The target was the phage gp6-like head-tail connector protein from Bacillales: MEPSIALRTRLRRLLNEVIPAGGTEANTNFTDAELDLILTESVDLNAAASTGWLEKAGLLEGEIESYTTGNESYDLTSLKDKLNHAMVMANKYAEMSAAAAAKTASGVMLRVCPPKVL

The starting nanobody, numbered sequentially along its chain, was: QVQLQESGGGLVQAGGSLRLSCAASGRTSRIYTMGWFRQAPGKEREFVAAIKFRYDVPYDADSVKGRFAISRDNAKNTVYLQMNSLKPEDTAVYYCAAHVGAKGFDDPDKAKYWGQGTQVTVSS

Modelled complex:
Amino acid sequence: MEPSIALRTRLRRLLNEVIPAGGTEANTNFTDAELDLILTESVDLNAAASTGWLEKAGLLEGEIESYTTGNESYDLTSLKDKLNHAMVMANKYAEMSAAAAAKTASGVMLRVCPPKVL
Amino acid sequence: QVQLQESGGGLVQAGGSLRLSCAASGRTSRIYTMGWFRQAPGKEREFVAAIKFRYDVPYDADSVKGRFAISRDNAKNTVYLQMNSLKPEDTAVYYCAAHVGAKGFDDPDKAKYWGQGTQVTVSS
């Protein structure tokens, strides 16, 4: 889809990546340029949000692995909860995008290809 | 378990150019961002430029914007800092830094790995 300031702002809200007051994009997991690239490659805003949450999950997986490969014992419950939340959100937005696509495909199918009577 | 090796520093006249390189070796798969900080005598370490590995997106400090350009060679795990229109105020030790996270790339306290530093001296 075509990125815009409005779409980028909405995507930041859906990802919980709003730039804090007095801060910059450096205080968040995504720069504006990265969000515009995600929007460009996504069919809709829900697909973009799903991609963004999957990327956040990947960052958390890397953080968890860094502790375990260091041969140190840490309580990773908070990071694992955040990882699970990111995966839940990614799946939720993927389902919302797929539901929109199925609705469009169903409408096209009804107008062009009526059900065959057996 | 990441080693960073800087090169390309030296002495240059004002208005001149230098290109710094930083090669990363070791367990580099966890690096999300690489960049450059600099420290002049008697000053705190300050952010210069960073590149995020997700889409090779560069980010520059306002003090160097339009004069410095960071880039990456993904095949070699190497980042470059092209420094143009150098000023005496750019004189500092330049440190390569690597981050394992996506945010705080402009904060020296968030960097996980550091190079030894390379001296850049700009004479008038």

Every structure and binding effect described here was computed, and none was measured.

The first design modeled a swap of binder arginine 30 to asparagine, and it appeared to leave binding unaffected. In the CDR1 loop, Arg30 had formed a salt bridge with the target's Glu65, whereas the shorter, neutral asparagine only brushed Gly62, Glu65 and Ser66. That bridge was presumably worth little, and the starting design remained the running best.

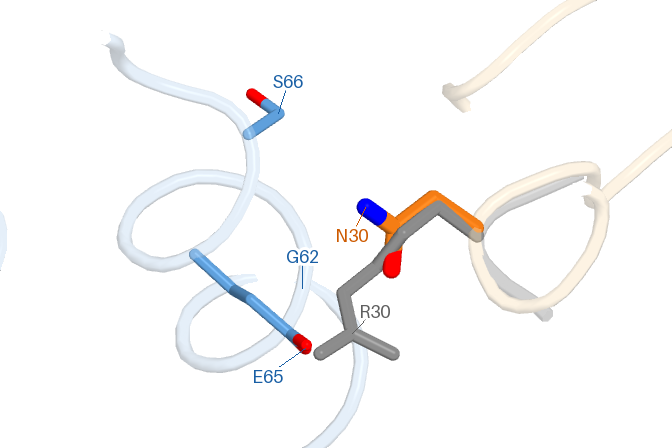
Binder arginine 30 (gray, old) to asparagine (orange, new), beside target Gly62, Glu65 and Ser66 (blue). Only one of the repeated predictions is pictured each time, with dashes for its possible hydrogen bonds; the text counts only contacts that most of the models share.

With binder lysine 52 changed to histidine, predicted binding appeared greatly diminished. Lys52, in CDR2, had lain against the target's Glu34, formed a salt bridge with it and hydrogen-bonded to the backbone of Asn29. The variant could not be placed reliably on the target. Histidine, shorter and mostly uncharged, probably could not do the lysine's job.

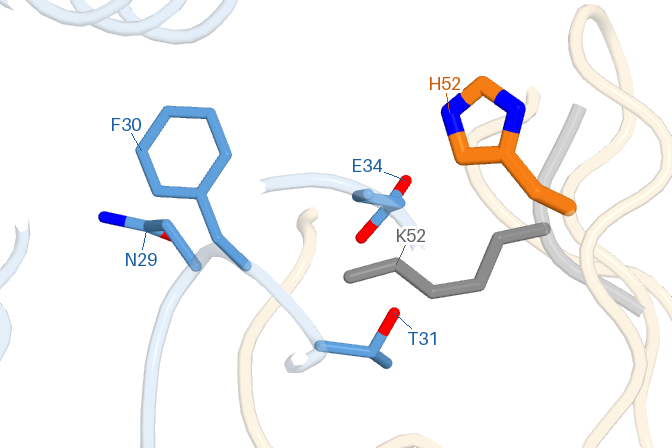
Binder lysine 52 to histidine, laid onto the earlier pose, with target Asn29, Phe30, Thr31 and Glu34.

Next came binder tyrosine 32 to glutamine with tyrosine 59 to phenylalanine: a probable wash for predicted binding. Position 32, in CDR1, still rested on the target's Leu59, and position 59, in CDR2, on its Glu25. Neither tyrosine hydroxyl seemed essential, but the swaps were not kept.

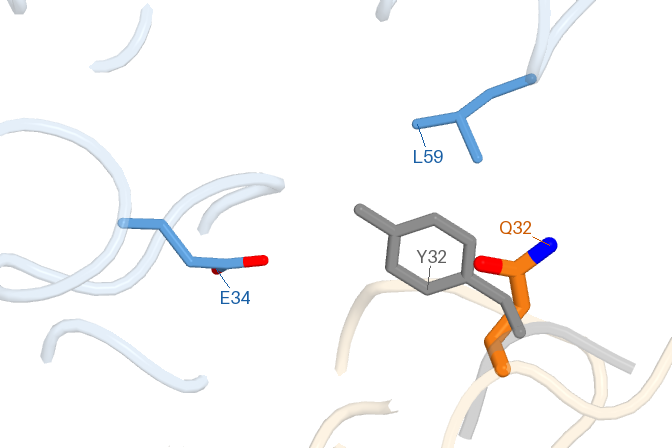
Binder tyrosine 32 to glutamine, with target Glu34 and Leu59.

Swapping binder arginine 27 to lysine probably left the modeled binding just as tight. Arg27, in CDR1, had hydrogen-bonded to the target's Thr69, while lysine kept the charge but found no lasting partner. The lost bond appeared dispensable, and the running best stood.

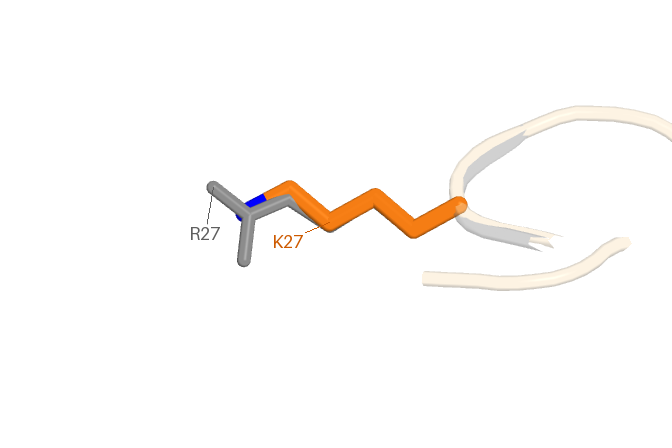
Binder arginine 27 to lysine, with the old binder laid onto the new pose and no target residue near enough to draw.

For binder arginine 27 to tyrosine, the model expected binding to hold. The hydrogen bond to the target's Thr69 gave way to a glancing contact with Glu65. Since the charge was now gone too, it apparently added little in this pose.

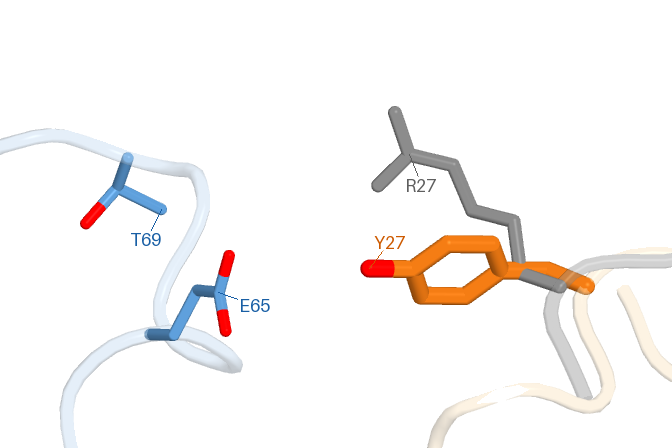
Binder arginine 27 to tyrosine, with target Glu65 and Thr69.

The predicted affinity conferred by binder arginine 27 to phenylalanine, arginine 30 to valine and alanine 102 to valine trailed that of the running best. Phe27 made no stable contact, and Val30 leaned on the target's Glu65 without the salt bridge. In CDR3, Val102 met the target's Asn29 and Leu59, as alanine had. Its branched side chain may have fitted poorly, or losing both arginines may have mattered against this acidic surface; the design did not separate these possibilities.

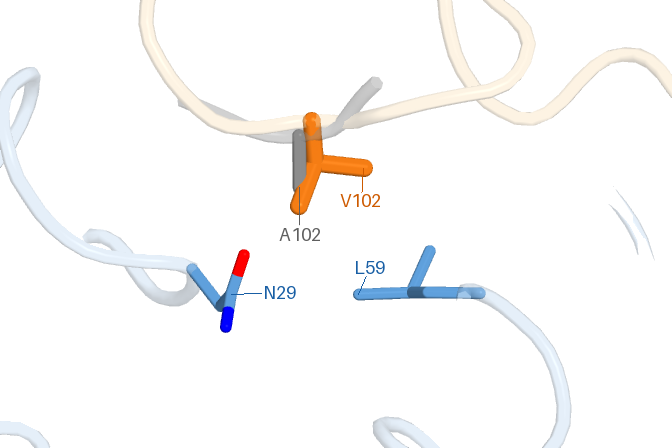
Binder alanine 102 to valine, with target Asn29 and Leu59.

The next case modeled was binder arginine 27 to isoleucine, and it appeared to leave binding unchanged. The nonpolar isoleucine lost the bond to the target's Thr69 and settled on nothing else, while binder Tyr59 gained a hydrogen bond to the target's Glu25. Position 27 again looked tolerant, and the starting design stayed in place.

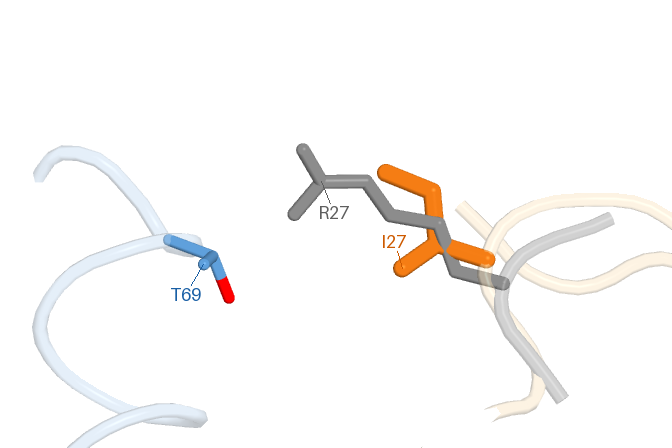
Binder arginine 27 to isoleucine, with target Thr69.

With binder aspartate 106 changed to proline, computed binding appeared sharply diminished. Asp106, in CDR3, had only grazed the target's Thr24 and Ala26, yet the variant had no dependable pose. Those light contacts did not explain the loss. Proline restricts the backbone and removes its amide hydrogen, so it may have distorted the loop.

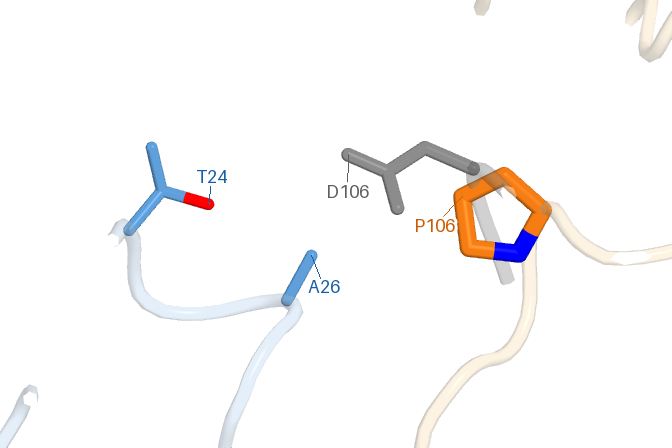
Binder aspartate 106 to proline, with target Thr24 and Ala26.

Then came binder arginine 27 to serine, glycine 104 to glutamate and phenylalanine 105 to serine: a probable impairment of predicted binding, and a large one. Gly104 had made a backbone-to-backbone hydrogen bond with the target's Ala26, and Phe105 had covered Ala26 and Thr31. No convincing complex emerged afterward. Given the tolerance at 27, suspicion fell on the CDR3 swaps, which removed glycine's flexibility and an aromatic ring, though neither was tested alone.

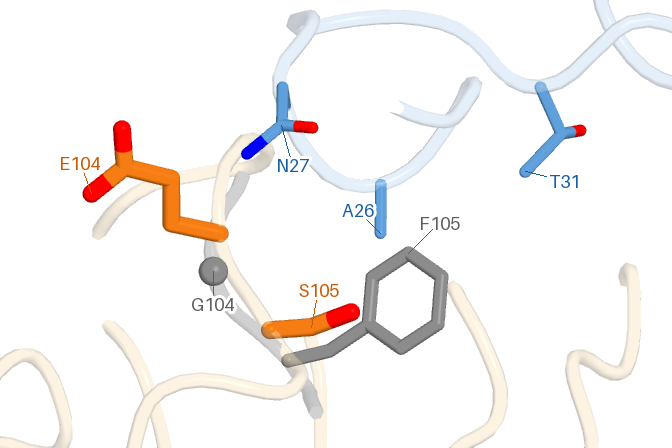
Binder glycine 104 to glutamate and phenylalanine 105 to serine, with target Ala26, Asn27 and Thr31.

Swapping binder tyrosine 55 to arginine probably left the modeled binding tighter. The CDR2 tyrosine had lain against the target's Glu34, Leu37 and Ile38. Arginine kept the contacts with Leu37 and Ile38, reached along Glu41, and formed salt bridges with Glu41 and Glu55. It seemed well suited to a hydrophobic patch edged with acids, offering a long aliphatic stem and a positive tip. This design became the running best.

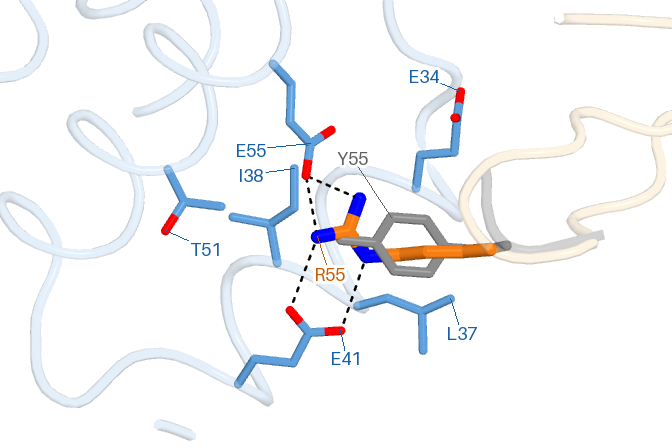
Binder tyrosine 55 to arginine, with target Glu34, Leu37, Ile38, Glu41 and Glu55.

For binder lysine 52 to arginine, tyrosine 59 to phenylalanine and alanine 102 to isoleucine, the model expected binding to fall steeply. Arg52 and Ile102 kept their predecessors' contacts, while Phe59 moved from the target's Glu25 to Thr31. Binder Arg54 stopped resting on the target's Glu55 and engaged Phe30 and the Asn29 backbone. These contacts did not readily explain so large a drop, although extra bulk at 52 or 102, both beside the target's Asn29, may have strained the fit.

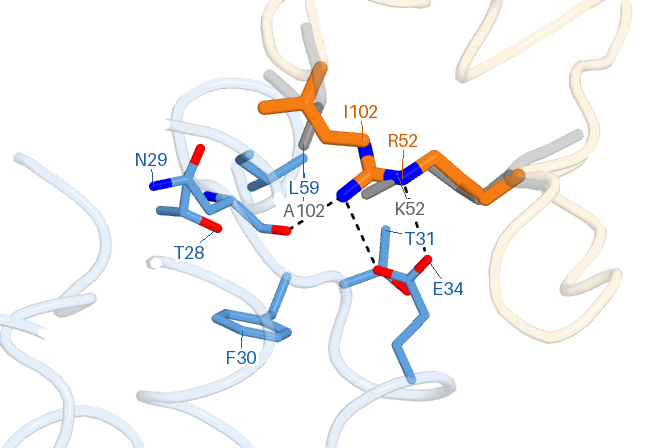
Binder lysine 52 to arginine and alanine 102 to isoleucine, with target Asn29, Glu34 and Leu59.

The predicted affinity conferred by binder arginine 30 to asparagine and glycine 101 to phenylalanine roughly equaled that of the running best. By now Arg30 only skimmed the target's Gly62 and Glu65, and asparagine did likewise. In CDR3, Phe101 reached the target's Glu63, where glycine had lacked any steady partner. A nonpolar ring against an acid plausibly offered little, and neither swap was kept.

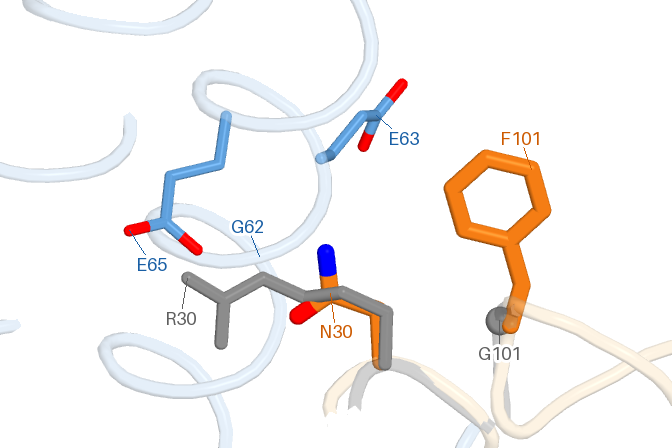
Binder arginine 30 to asparagine and glycine 101 to phenylalanine, with target Gly62, Glu63 and Glu65.

Modeled next were binder tyrosine 32 to valine, arginine 54 to phenylalanine and lysine 103 to glutamine, and together they appeared to leave binding unaffected. Val32 nearly lost touch with the target's Leu59. Phe54 traded a salt bridge to the target's Glu55 for broader packing across Phe30, Glu34, Ile38 and Glu55, while binder Arg55 lost its own Glu55 bridge and its Ile38 contact. Gln103 stayed against the target's Asn27, Thr28 and Asn29, adding a hydrogen bond to the last. Gains and losses may have canceled, and the running best stood.

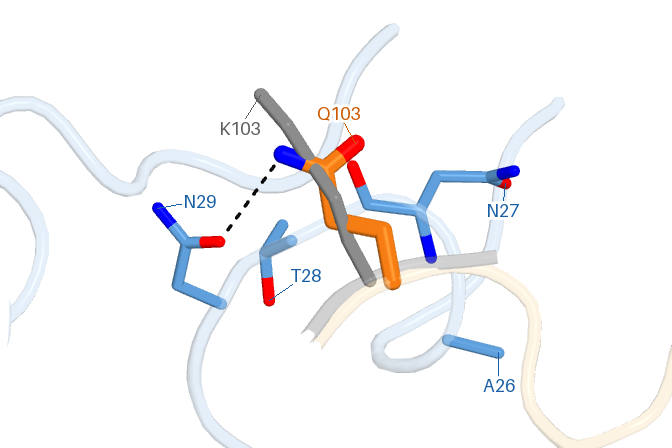
Binder lysine 103 to glutamine, with target Ala26, Asn27, Thr28 and Asn29.

With binder lysine 52 changed to arginine, arginine 54 to leucine and arginine 55 to proline, predicted binding appeared severely diminished. These CDR2 residues had supplied salt bridges to the target's Glu34, Glu41 and Glu55, and the variant found no trustworthy placement. Lost positive charge, a backbone constrained by proline and a bulkier residue at 52 could each have contributed.

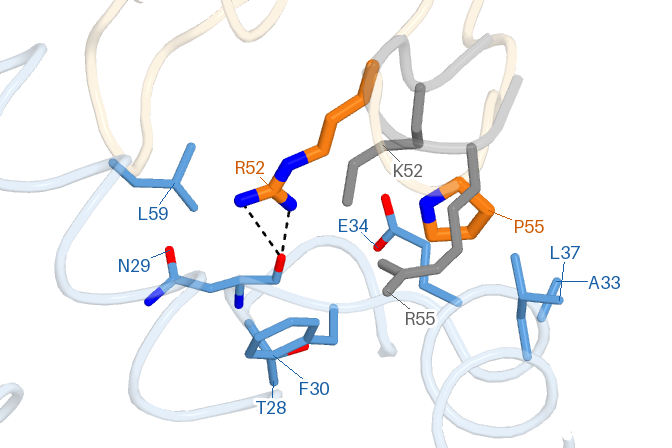
Binder arginine 55 to proline and lysine 52 to arginine, with target Asn29, Ala33, Glu34 and Leu37.

Binder tyrosine 59 to lysine with glycine 104 to valine followed: probably a major impairment of computed binding. Tyr59 had rested on the target's Glu25, and the Gly104 backbone had bonded to Ala26; afterward, the pose was too uncertain to read. Both designs that replaced Gly104 had now fared very poorly, suggesting little room for a side chain there, although both carried other swaps.

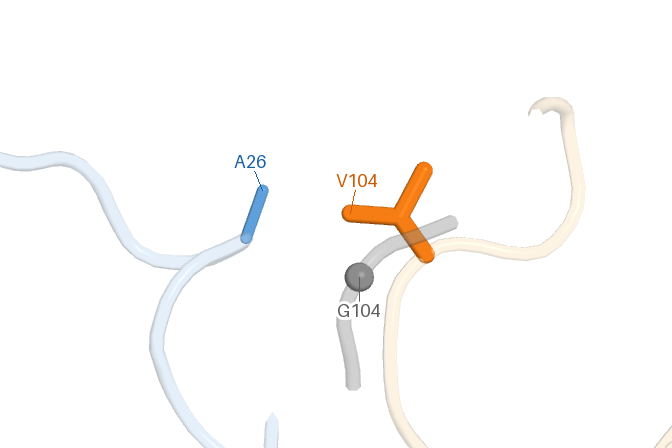
Binder glycine 104 to valine, with target Ala26.

Swapping binder arginine 30 to asparagine and alanine 102 to glycine probably left the modeled binding tighter. Where arginine had made only faint contact, Asn30 settled against the target's Gly62 and hydrogen-bonded to its backbone. Alanine's packing on the target's Asn29 and Leu59 dwindled to a light touch on these and Thr28. Because Asn30 had brought no gain earlier, the room or flexibility from Gly102 may have helped, alone or in combination. Both swaps joined Arg55 in the running best.

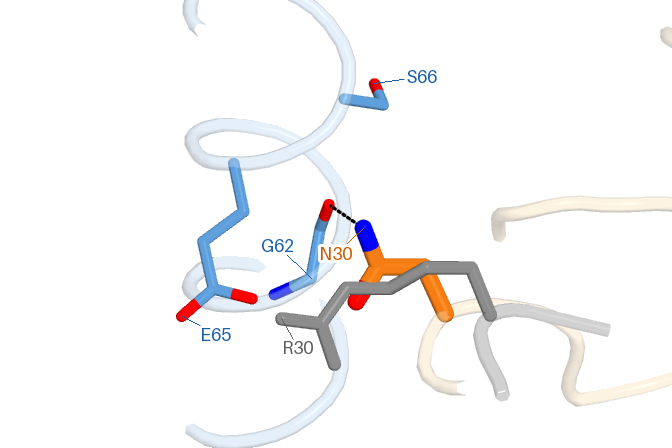
Binder arginine 30 to asparagine, with target Gly62, Glu65 and Ser66.

For binder arginine 27 to lysine, tyrosine 32 to asparagine and glycine 101 to phenylalanine, the model expected binding to rise. The pose shifted, and position 27 went from grazing the target's Thr69 to a salt bridge with Glu65. Position 32 stayed on the target's Leu59 but moved its hydrogen bond from the backbone of Gly58 to that of Asn29. Where glycine had hardly reached Leu59, Phe101 nestled among the target's Asn29, Lys56, Leu59 and Leu60, a more hydrophobic setting than it had found before.

Meanwhile, binder Asn30 gained packing and a hydrogen bond with the target's Glu63, binder Lys52 reached the target's Thr31, and binder Lys103 let go of the target's Asn27, Thr28 and Asn29. Lys27 and Phe101 had each appeared earlier without benefit, so the gain could have come from Asn32 or from the new context. All three swaps entered the running best.

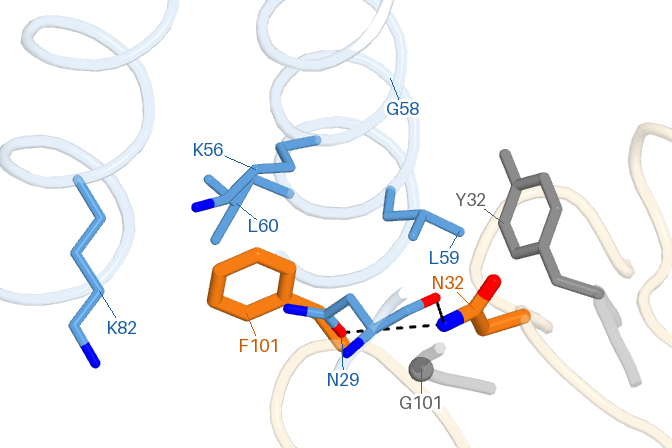
Binder glycine 101 to phenylalanine and tyrosine 32 to asparagine, with target Asn29, Lys56, Gly58, Leu59 and Leu60.

The predicted affinity conferred by binder serine 29 to arginine, phenylalanine 101 to tyrosine and glycine 102 to tyrosine trailed far behind that of the running best. Arg29 turned serine's faint CDR1 contacts into a salt bridge with the target's Glu65, but the pose moved. Tyr101 left the leucine patch for the target's Glu63, and Tyr102 lay on Leu59, giving up glycine's backbone bond to the target's Asn29. Binder Asn30 and Asn32 lost their hydrogen bonds, although binder Arg54 gained bonds to the target's Asn29, Glu34 and Glu55. Bulk at 102 or the hydroxyl at 101 may have dislodged the ring, and the swaps were dropped.

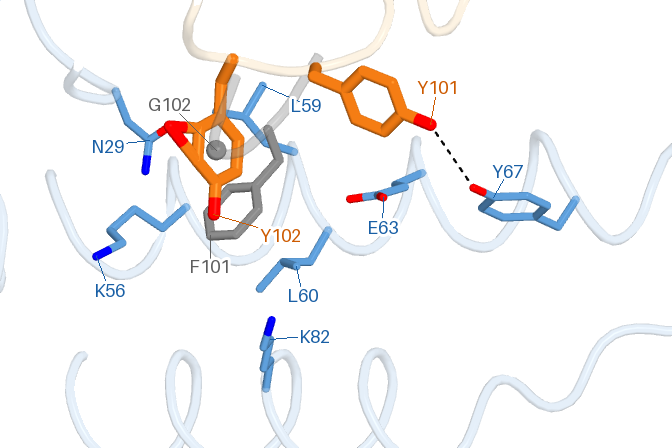
Binder phenylalanine 101 to tyrosine and glycine 102 to tyrosine, with target Asn29, Lys56, Leu59, Leu60 and Glu63.

The best design overall, predicted to bind far better than the start, carried Lys27, Asn30, Asn32, Arg55, Phe101 and Gly102: QVQLQESGGGLVQAGGSLRLSCAASGKTSNINTMGWFRQAPGKEREFVAAIKFRRDVPYDADSVKGRFAISRDNAKNTVYLQMNSLKPEDTAVYYCAAHVFGKGFDDPDKAKYWGQGTQVTVSS

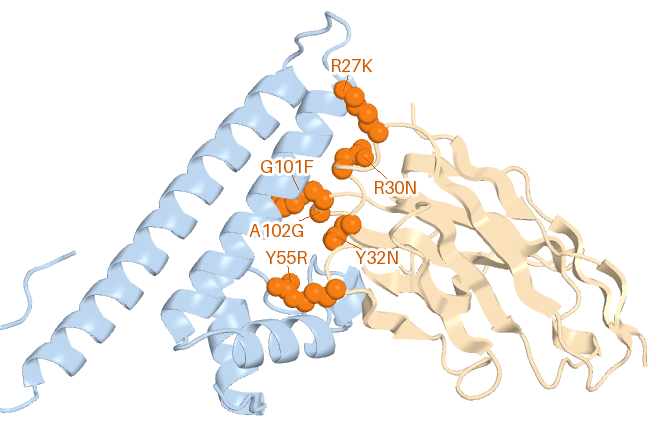
The whole final complex, with the target pale blue, the binder pale orange and the side chains that differ from the start as orange spheres.

What the predictions favored, first, was positive charge on long side chains in CDR2. Binder Lys52 tied together the target's Glu34 and Asn29 backbone, and Arg55 crossed its Leu37 and Ile38 to reach Glu41 and Glu55. Single swaps supported both choices.

In CDR3, on evidence from combined swaps, they favored phenylalanine at 101 against the target's Leu59 and Leu60, glycines at 102 and 104, and Phe105 against the target's Ala26 and Thr31. CDR1 was more forgiving, but the best pose used short hydrogen-bonding side chains at 30 and 32 and a lysine at 27 facing the target's Glu65.

The predictions argued against replacing binder Lys52 or putting proline at 106 and, less certainly, against proline at 55, anything larger than alanine at 102, or any side chain at 104. Overall, they favored a binder that met this target's glutamates with positive charge, covered its leucines, and stayed slim beside the stretch from Ala26 to Asn29.